The surface this antibody covers is mostly one face of a helix, where an exposed phenylalanine sits among glutamines, glutamates and a lysine, with a tryptophan on a nearby strand. It belongs to MG376, an uncharacterized protein from Mycoplasma genitalium. Every structure and outcome below is computed, with no assay behind it.

The target sequence: MLNCVFLEGEIESTKWSHKKTGFLVTIKQKRLFGERSFTDFFVFYANGQLAFELEAYTQKFKTISIEGILRTYLEKRSGIWKTTIEVVKIMKPNSKVMIDYQES

The starting antibody Fv: VH: QVQLVQSGAEVKKPGSSVKVSCKASGGTFSDYYYHWVRQAPGQGLEWMGGILAKEGIIDYNQRFKGRVTITADESTSTAYMELSSLRSEDTAVYYCARTRYPGYPYAAFHYWGQGTLVTVSS VL: DIVMTQTPLSLSVTPGQPASISCRSSQSVVNKDNLNVLHWYLQKPGQSPQLLIYFASIRGSGVPDRFSGSGSGTDFTLKISRVEAEDVGVYYCMQTYETPKTFGQGTKLEIK

The predicted pose of the binder on its target:
């Protein structure tokens, strides 16, 4: 089954999970809609070796590109399924251009 | 910014004791492991023990046969290593080191003190 | 106790040439989190040890890209792609998988 995510953005914040088993990164992407701009925030995480690699990367670079997969969990308090992004691979950032989204 | 500042060099006679201090800054002192590593002149590195004050965990290298006592004072953010019944072969530089990841027993020693030379001679 | 064995114990390198140091542990240093609990340090002359590589392959803060680590289980390698004069010193591997924590014997790197 196909399940793949490619994301690139500016690193906004980072943190270790409460249990210290995962490392979370929040990125932002700016997209243009005519003369207006909008900012999306995405959170992704890694566990194990890749969590430490991800932390090391975010200390060195301001932008990051990742390949990931979508995961879900049931938030027991709300009963709502939530979607998260698990990192599979860290890629070098290839873009210096904000994502431009046009609506005709 | 993490800094580990150790007490000054000491000259000791055989059979006496030495207590080396390591004052830490940066982060919450009790959250991290502090380790002691020594290096005799021209020799390699030898782990002596470590402490995690928050959990009351103290680990010793049994090679020192109970001659080492590692303690910590949270109020001054200072770790201590005391080596008793000193011998000439205890002449070494003694380093303190701290981990980066709170409470993680597998963590590398990310930060090191400047070292304390202890010379044991008659 | 886990014995860490480094080879070679001494290395003389022309500036700009590569260098490679091996570290073998007497037993696996893979922990319950599936990490290779093996680290590399450089001690420059007259200085405290400094972290180069942790968990076998992750460069420490401020460590140049010419340093890389690899390996798993019991067999680990530190590589310097192009040796510079500032790389002179003694290199140590260390395991923190179990108590007592143990270092390799050290590898002295010199410029020839």
């Amino acid at each position: 089954m196909l399940n793949c995510v490619f994301l690139e953005g500016e690193i906004e914040s980072t943190k270790w999970s409460h249990k210290k088993t995962g490392f979370l990164v929040t990125i932002k992407q700016k997209r243009l809609f005519g003369e207006r701009s909008f900012t999306d925030f995405f959170v992704f995480y890694a566990n194990g070796q890749l969590a430490f690699e991800l932390e090391a990367y975010t200390q060195k670079f301001k932008t990051i590109s990742i390949e990931g997969i979508l995961r879900t969990y049931l938030e027991k308090r709300s009963g709502i399924w939530k979607t998260t992004i698990e990192v599979v691979k860290i890629m070098k950032p290839n873009s210096k251009v904000m994502i431009d989204y046009q609506e005709s | 910014q993490v800094q580990l500042v150790q007490s000054g060099a000491e000259v000791k006679k055989p059979g006496s004791s030495v207590k080396v201090s390591c004052k830490a800054s940066g982060g919450t002192f009790s959250d991290y492991y502090y380790h002691w590593v020594r290096q005799a002149p021209g020799q390699g590195l030898e782990w002596m023990g470590g402490i995690l004050a928050k959990e009351g965990i103290i680990d010793y290298n049994q090679r020192f046969k109970g001659r080492v006592t590692i303690t910590a004072d949270e109020s001054t953010s200072t770790a201590y290593m005391e080596l008793s019944s000193l011998r000439s072969e205890d002449t070494a530089v003694y380093y303190c080191a701290r981990t980066r990841y709170p409470g993680y027993p597998y963590a590398a020693f990310h930060y090191w003190g400047q070292g304390t030379l202890v010379t044991v001679s008659s | 106790d886990i014995v860490m064995t480094q080879t070679p114990l001494s290395l003389s390198v022309t500036p700009g040439q590569p260098a490679s140091i091996s570290c073998r542990s007497s037993q696996s240093v893979v922990n319950k989190d599936n990490l290779n609990v093996l680290h590399w340090y450089l001690q420059k002359p007259g200085q405290s040890p400094q972290l180069l590589i942790y968990f076998a392959s992750i460069r420490g803060s401020g460590v140049p890209d010419r340093f890389s680590g690899s390996g798993s289980g019991t067999d680990f390698t530190l590589k310097i792609s192009r040796v510079e004069a500032e790389d002179v010193g003694v290199y140590y591997c260390m395991q923190t998988y179990e108590t007592p924590k143990t270092f390799g014997q050290g590898t002295k790197l010199e410029i020839k």

Numbering runs sequentially along each chain. At the start, the target's F52 is surrounded by heavy-chain Y101 and Y104 and light-chain L35, F55 and I58. Heavy-chain R100 forms a salt bridge with target E55, while the light chain hydrogen-bonds to target Q49. Each mutant is built on the current lead and compared with it.

## Mutant 1: heavy-chain 101

Changing Y to W at heavy-chain position 101, in CDR-H3, raises predicted affinity, and this mutant becomes the current lead. The tyrosine lies against target W16, F52 and E55 and hydrogen-bonds to E55. Tryptophan keeps all of that and also reaches target K20, so its broader ring may cover more surface while still offering a hydrogen-bond donor.

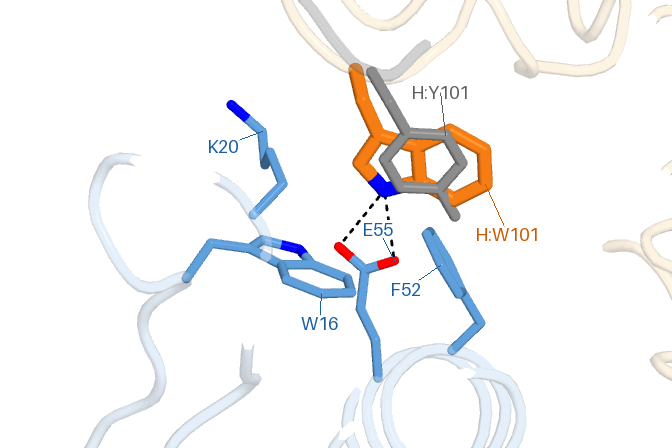
Heavy-chain Y to W at position 101, with the old side chain gray, the new one orange, and target W16, K20, F52 and E55 blue. In every panel, a dashed line is a polar contact in that particular model; a bond that most other predictions lack is treated as absent in the text.

## Mutant 2: light-chain 60

With G to D at light-chain position 60, in CDR-L2, the ranking hardly moves and the lead stays. Neither residue makes lasting contact with the target, so the added charge has no evident partner.

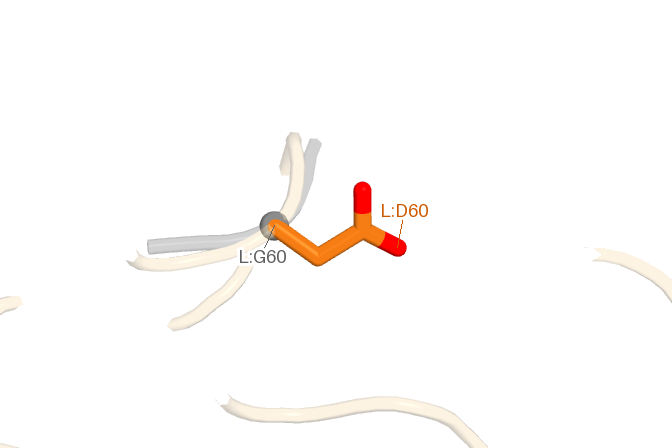
Light-chain G to D at position 60, with no target residue near enough to draw.

## Mutant 3: CDR-H3 and CDR-L2

The heavy chain takes T to V at position 99 and W to Y at 101, and the light chain takes R to Q at 59 and G to A at 60. Predicted affinity is about the same, so none is kept.

The tyrosine loses the tryptophan's contacts with target W16 and K20. Meanwhile, light-chain Q59 hydrogen-bonds to target K60, where arginine puts two positive charges close together. A loss and a gain may be cancelling, though neither is isolated here. The other two positions stay off the target.

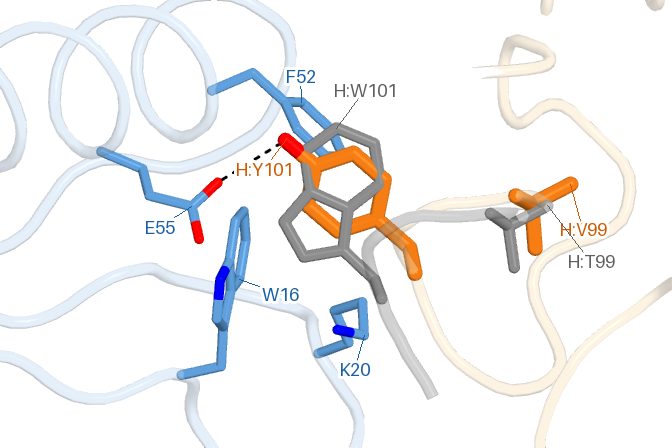
Heavy-chain W to Y at position 101 and T to V at 99, with target W16, K20, F52 and E55.

## Mutant 4: light-chain 35

L to Y at light-chain position 35, in CDR-L1, ranks far worse and is dropped. The leucine rests against target Q49 and F52, whereas the tyrosine mutant has no reliably predicted binding position. A longer, rigid ring may not fit in that space.

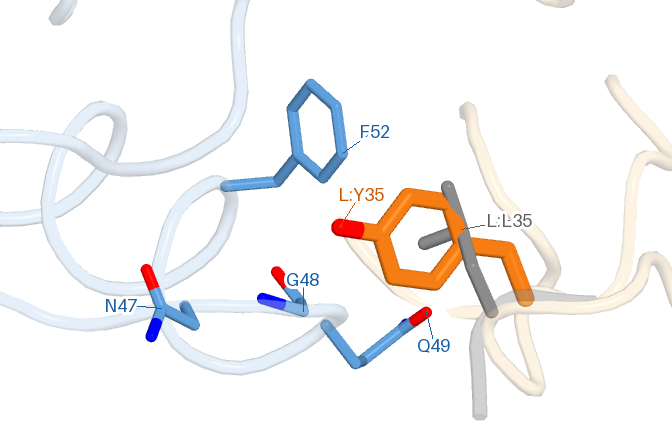
Light-chain L to Y at position 35, beside target N47, G48, Q49 and F52.

## Mutant 5: heavy-chain 101

After W to I at heavy-chain position 101, predicted affinity falls sharply, and the lead keeps its tryptophan. That ring touches target W16, K20, F52 and E55, but with isoleucine the complex is too uncertain to read. Isoleucine lacks both the flat face and the hydrogen-bond donor that tryptophan and tyrosine share, which suggests hydrophobicity alone is not enough.

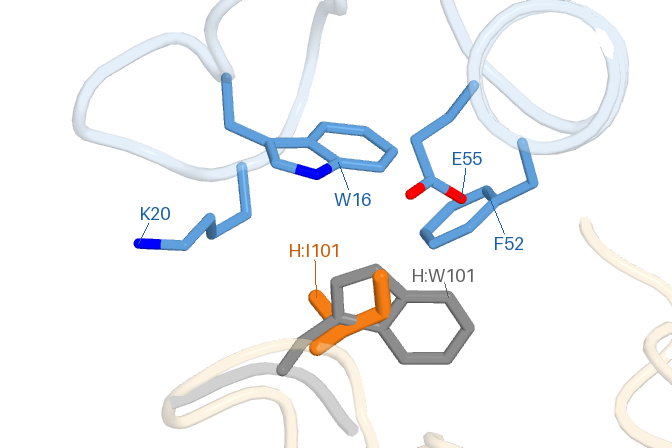
Heavy-chain W to I at position 101, with target W16, K20, F52 and E55.

## Mutant 6: CDR-H3, CDR-L2 and framework

This mutant combines heavy-chain R to D at position 100 and Y to M at 104 with light-chain Y to W at 54 and S to H at 57. It ranks far worse and is set aside.

In the lead, heavy-chain R100 pairs with target E55 and heavy-chain Y104 leans on target F52. On the light chain, S57 hydrogen-bonds to target Q49 and framework Y54 grazes target F52 and A56. The mutant cannot be placed with confidence. Aspartate could repel E55, but any of the four mutations may contribute.

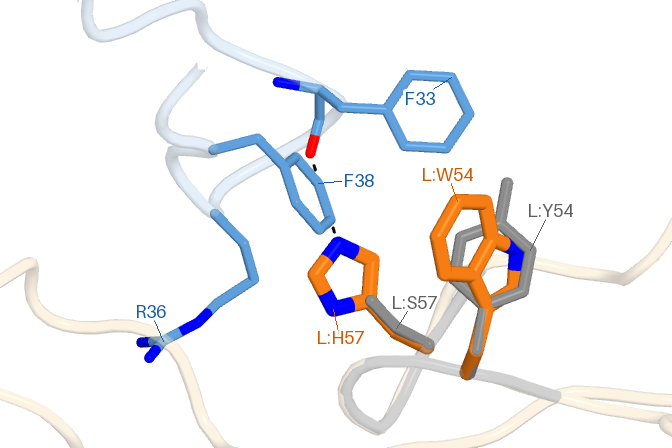
Light-chain S to H at position 57 and Y to W at 54, with the old binder laid onto the new pose near target F33, R36 and F38.

## Mutant 7: heavy-chain 100 and CDR-L2

Heavy-chain R to Y at position 100 comes with light-chain S to F at 57, I to E at 58 and G to Y at 60. Predicted affinity falls steeply, leaving the lead unchanged.

No dependable arrangement emerges, so only the old contacts offer clues. The mutations remove the salt bridge to target E55 and the serine that bonds to target Q49. They also put an acid where light-chain I58 meets target F52 and E53, a plausible mismatch that is not tested alone.

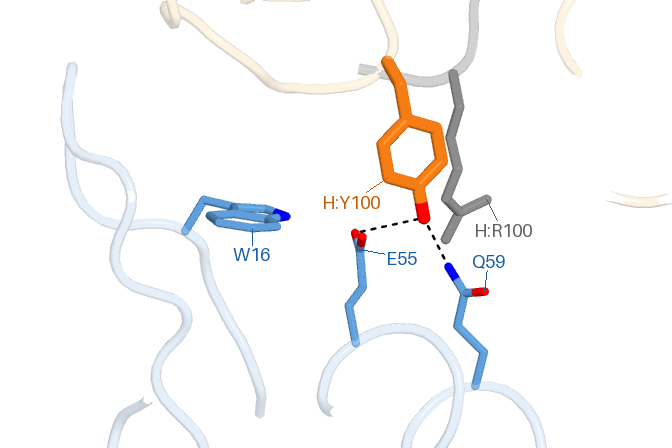
Heavy-chain R to Y at position 100, with target W16, E55 and Q59.

## Mutant 8: light-chain 60

On its own, G to A at light-chain position 60 ranks level with the lead and is not retained. Alanine, like glycine, has no steady hold on the target. Heavy-chain R100 picks up a contact with target Q59, to no apparent benefit.

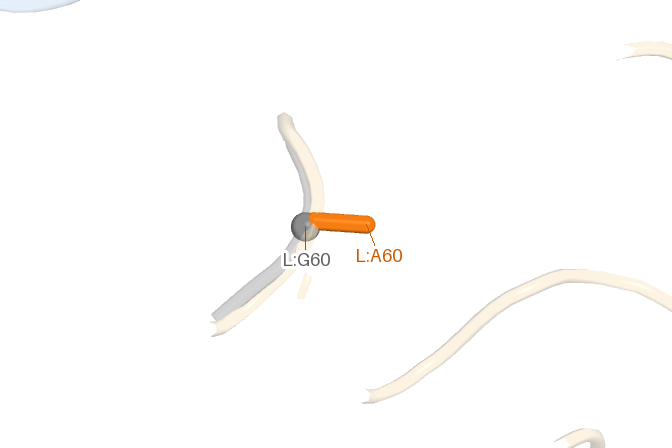
Light-chain G to A at position 60, with no target residue in drawing range.

## Mutant 9: heavy-chain 53

A to L at heavy-chain position 53, in CDR-H2, leaves predicted affinity about where it is, so alanine stays. Neither side chain engages the target. A backbone hydrogen bond appears between heavy-chain P102 and target K20 without lifting the ranking.

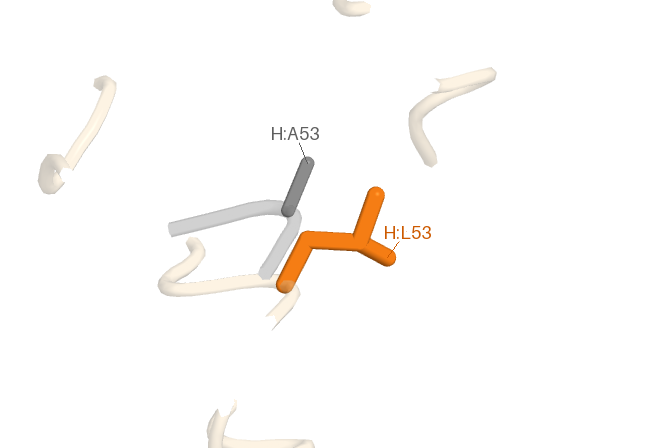
Heavy-chain A to L at position 53, with no target residue close enough to show.

## Mutant 10: light-chain 35

Mutating L to E at light-chain position 35 ranks far worse, and the lead keeps leucine. Its contacts with target Q49 and F52 give way to a complex with no trustworthy geometry. Burying a charge against phenylalanine is probably costly, and together with the tyrosine result this points to a need for a modest, nonpolar side chain.

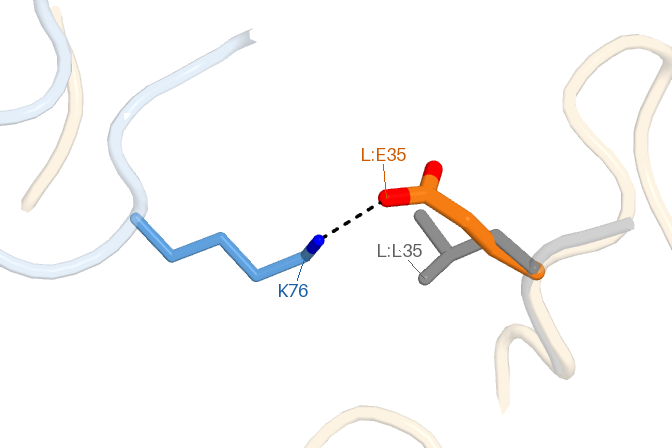
Light-chain L to E at position 35, with the old binder overlaid on the new pose near target K76.

## Mutant 11: four loops

The heavy-chain mutations are K to S at position 54 and R to Y at 100, and the light-chain ones are N to G at 31 and R to Q at 59. Predicted affinity rises, and all four pass into the current lead.

Heavy-chain Y100 trades the salt bridge with target E55 for a hydrogen bond to target Q59. Light-chain Q59 only brushes target K60, but removes the like charge beside it. The other two positions make no steady contact.

CDR-L1 also engages differently. Light-chain D33 now rests on target N47 and bonds backbone to backbone with target Q49. Light-chain N36 gains a backbone hydrogen bond to that same glutamine, while light-chain L35 loses touch with it. The new glycine might let the loop settle, but no single mutation can take the credit.

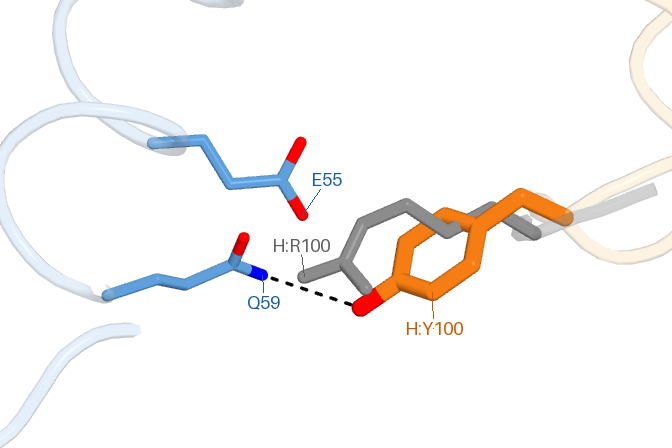
Heavy-chain R to Y at position 100, with target E55 and Q59.

## Mutant 12: light-chain 34

N to L at light-chain position 34, in CDR-L1, ranks slightly worse and is left behind. Both residues only skim target Q49, and light-chain L35 regains its contact there. The contacts do not explain the small decline.

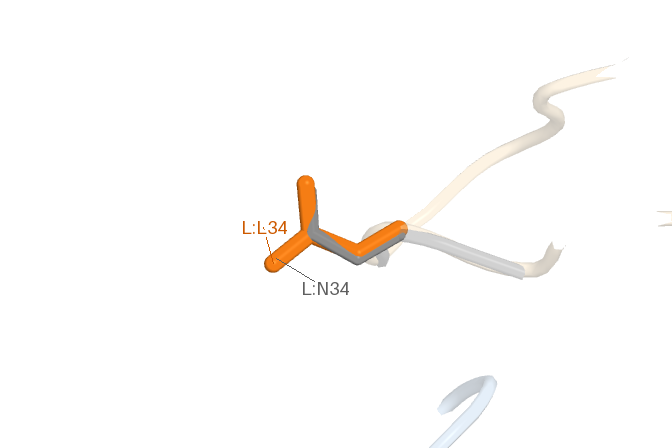
Light-chain N to L at position 34, with no target residue near enough to draw.

## Mutant 13: light-chain 99

With T to L at light-chain position 99, in CDR-L3, predicted affinity holds steady and the lead stands. The position has no lasting target contact either way. Light-chain L35 again meets target Q49, with no visible reward.

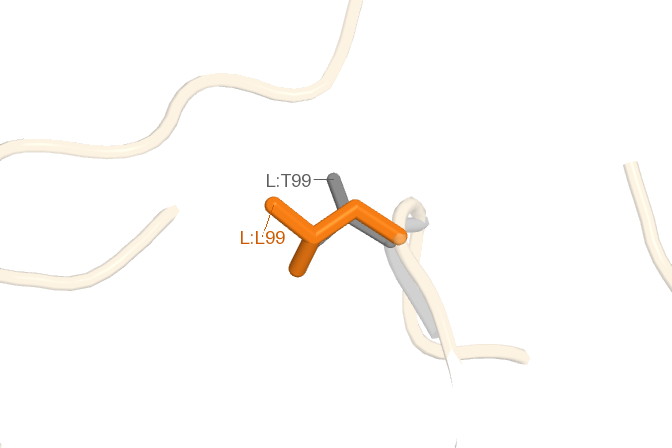
Light-chain T to L at position 99, with no target residue in drawing range.

## Mutant 14: CDR-L1 and CDR-L2

The light chain takes K to N at position 32, D to T at 33, N to H at 36 and F to I at 55. The result ranks far worse, and none carries forward.

In the lead, light-chain D33, N36 and F55 all make hydrogen bonds to target Q49 that involve backbone atoms. F55 also presses on target F52, while light-chain K32 grazes target G48. The mutant's placement is uncertain, but the new side chains may reshape the loops that present those bonds, and losing the ring could add to the cost.

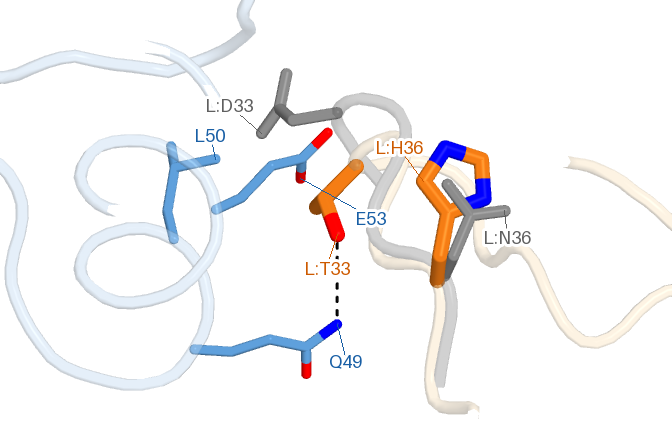
Light-chain D to T at position 33 and N to H at 36, with the old binder laid onto the new pose near target Q49, L50 and E53.

## Mutant 15: light-chain 34

N to Q at light-chain position 34 makes little difference to the ranking, so asparagine remains. The longer amide still has only a glancing contact with target Q49, and light-chain L35 returns to that residue. Given the slight dip with leucine, position 34 may mildly prefer a polar side chain.

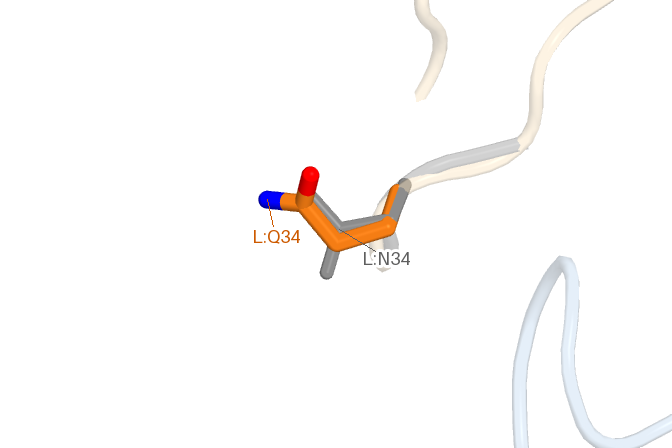
Light-chain N to Q at position 34, with no target residue close enough to show.

## Mutant 16: heavy-chain 101

Going from W to Y at heavy-chain position 101 leaves predicted affinity essentially unchanged, and tryptophan stays. Both rings lie against target F52 and E55 and hydrogen-bond to E55. Tyrosine adds a contact with target W16, while light-chain K32 comes near the similarly charged target K20. Tryptophan's earlier advantage seems to depend on the surrounding sequence.

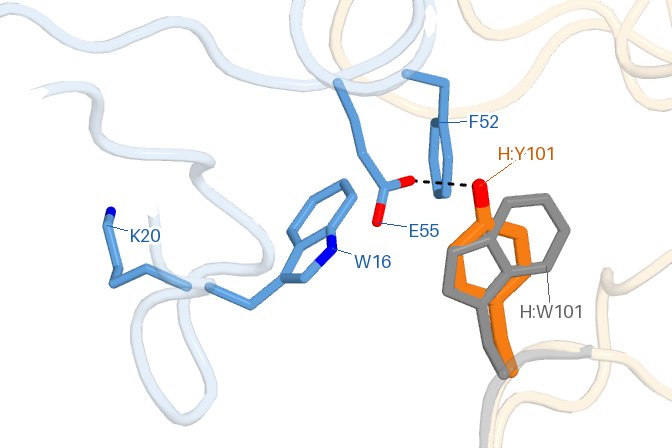
Heavy-chain W to Y at position 101, with target W16, K20, F52 and E55.

## Mutant 17: heavy-chain 99

T to P at heavy-chain position 99 ranks slightly better and joins the current lead. Neither residue holds a contact with the target, so the interface offers no direct explanation. Proline restricts the backbone and might steady CDR-H3 just ahead of Y100 and W101.

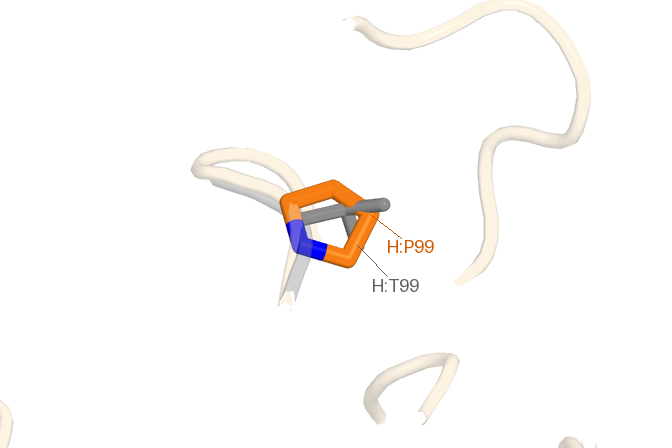
Heavy-chain T to P at position 99, with no target residue near enough to draw.

## Mutant 18: CDR-H2, CDR-H3 and CDR-L3

Heavy-chain A to L at position 53, P to N at 99 and A to G at 107 accompany light-chain T to V at 99. The mutant ranks about the same and is not adopted. None of these positions engages the target before or after, although light-chain L35 regains target Q49. Losing the proline has no clear cost in this company, which fits a small contribution.

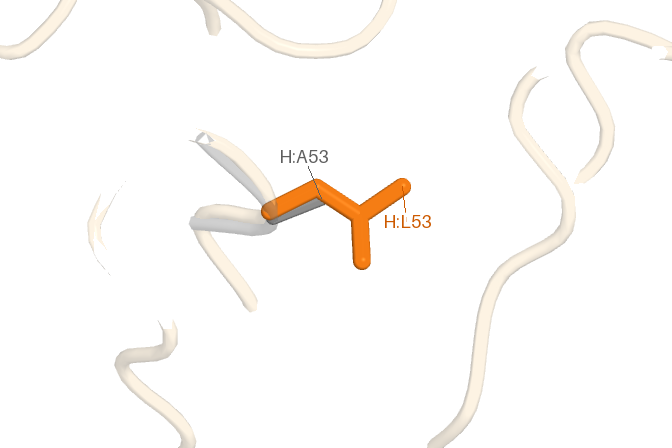
Heavy-chain A to L at position 53, with no target residue in drawing range.

## The final design

The best design overall is mutant 17: VH: QVQLVQSGAEVKKPGSSVKVSCKASGGTFSDYYYHWVRQAPGQGLEWMGGILASEGIIDYNQRFKGRVTITADESTSTAYMELSSLRSEDTAVYYCARPYWPGYPYAAFHYWGQGTLVTVSS VL: DIVMTQTPLSLSVTPGQPASISCRSSQSVVGKDNLNVLHWYLQKPGQSPQLLIYFASIQGSGVPDRFSGSGSGTDFTLKISRVEAEDVGVYYCMQTYETPKTFGQGTKLEIK

Its heavy chain carries K to S at position 54, T to P at 99, R to Y at 100 and Y to W at 101. Its light chain carries N to G at 31 and R to Q at 59. It ranks far better than the start, and its interface is predicted with moderate confidence.

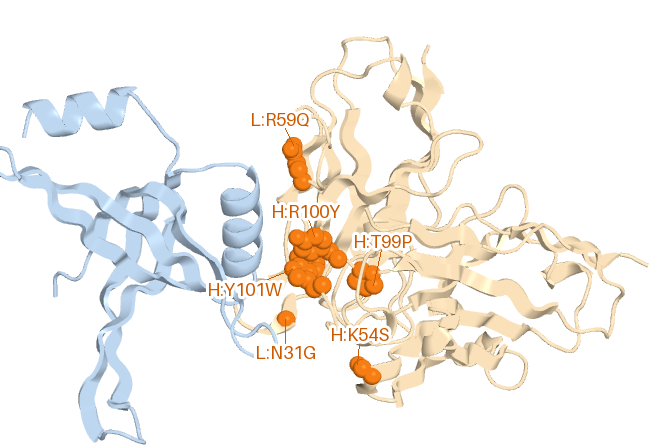
The whole final complex, with the target pale blue, the binder pale orange and the side chains that differ from the start as orange spheres.

## What this target wants

The predictions favor an aromatic and nonpolar enclosure for target F52, built from heavy-chain W101 and Y104 and light-chain L35, F55 and I58. Heavy-chain 101 does best with a ring that can also hydrogen-bond to target E55, either tryptophan or tyrosine. At light-chain 35, leucine is strongly preferred over the bulkier and charged alternatives tried.

Around that core, the better-ranked designs hold target Q49 through backbone hydrogen bonds involving light-chain D33, N36 and F55. They also offer heavy-chain Y100 to target Q59, place a neutral glutamine at light-chain 59 beside target K60, and have glycine at light-chain 31, though these features earn their gain only as part of a group. Proline at heavy-chain 99 adds a little, while single mutations at other positions off the interface change almost nothing.

The predictions argue most directly against isoleucine at heavy-chain 101 and against tyrosine or glutamate at light-chain 35. More tentatively, since the evidence comes from combined mutations, they discourage placing acids near target E53 and E55 or replacing several of the light-chain residues around target Q49 at once.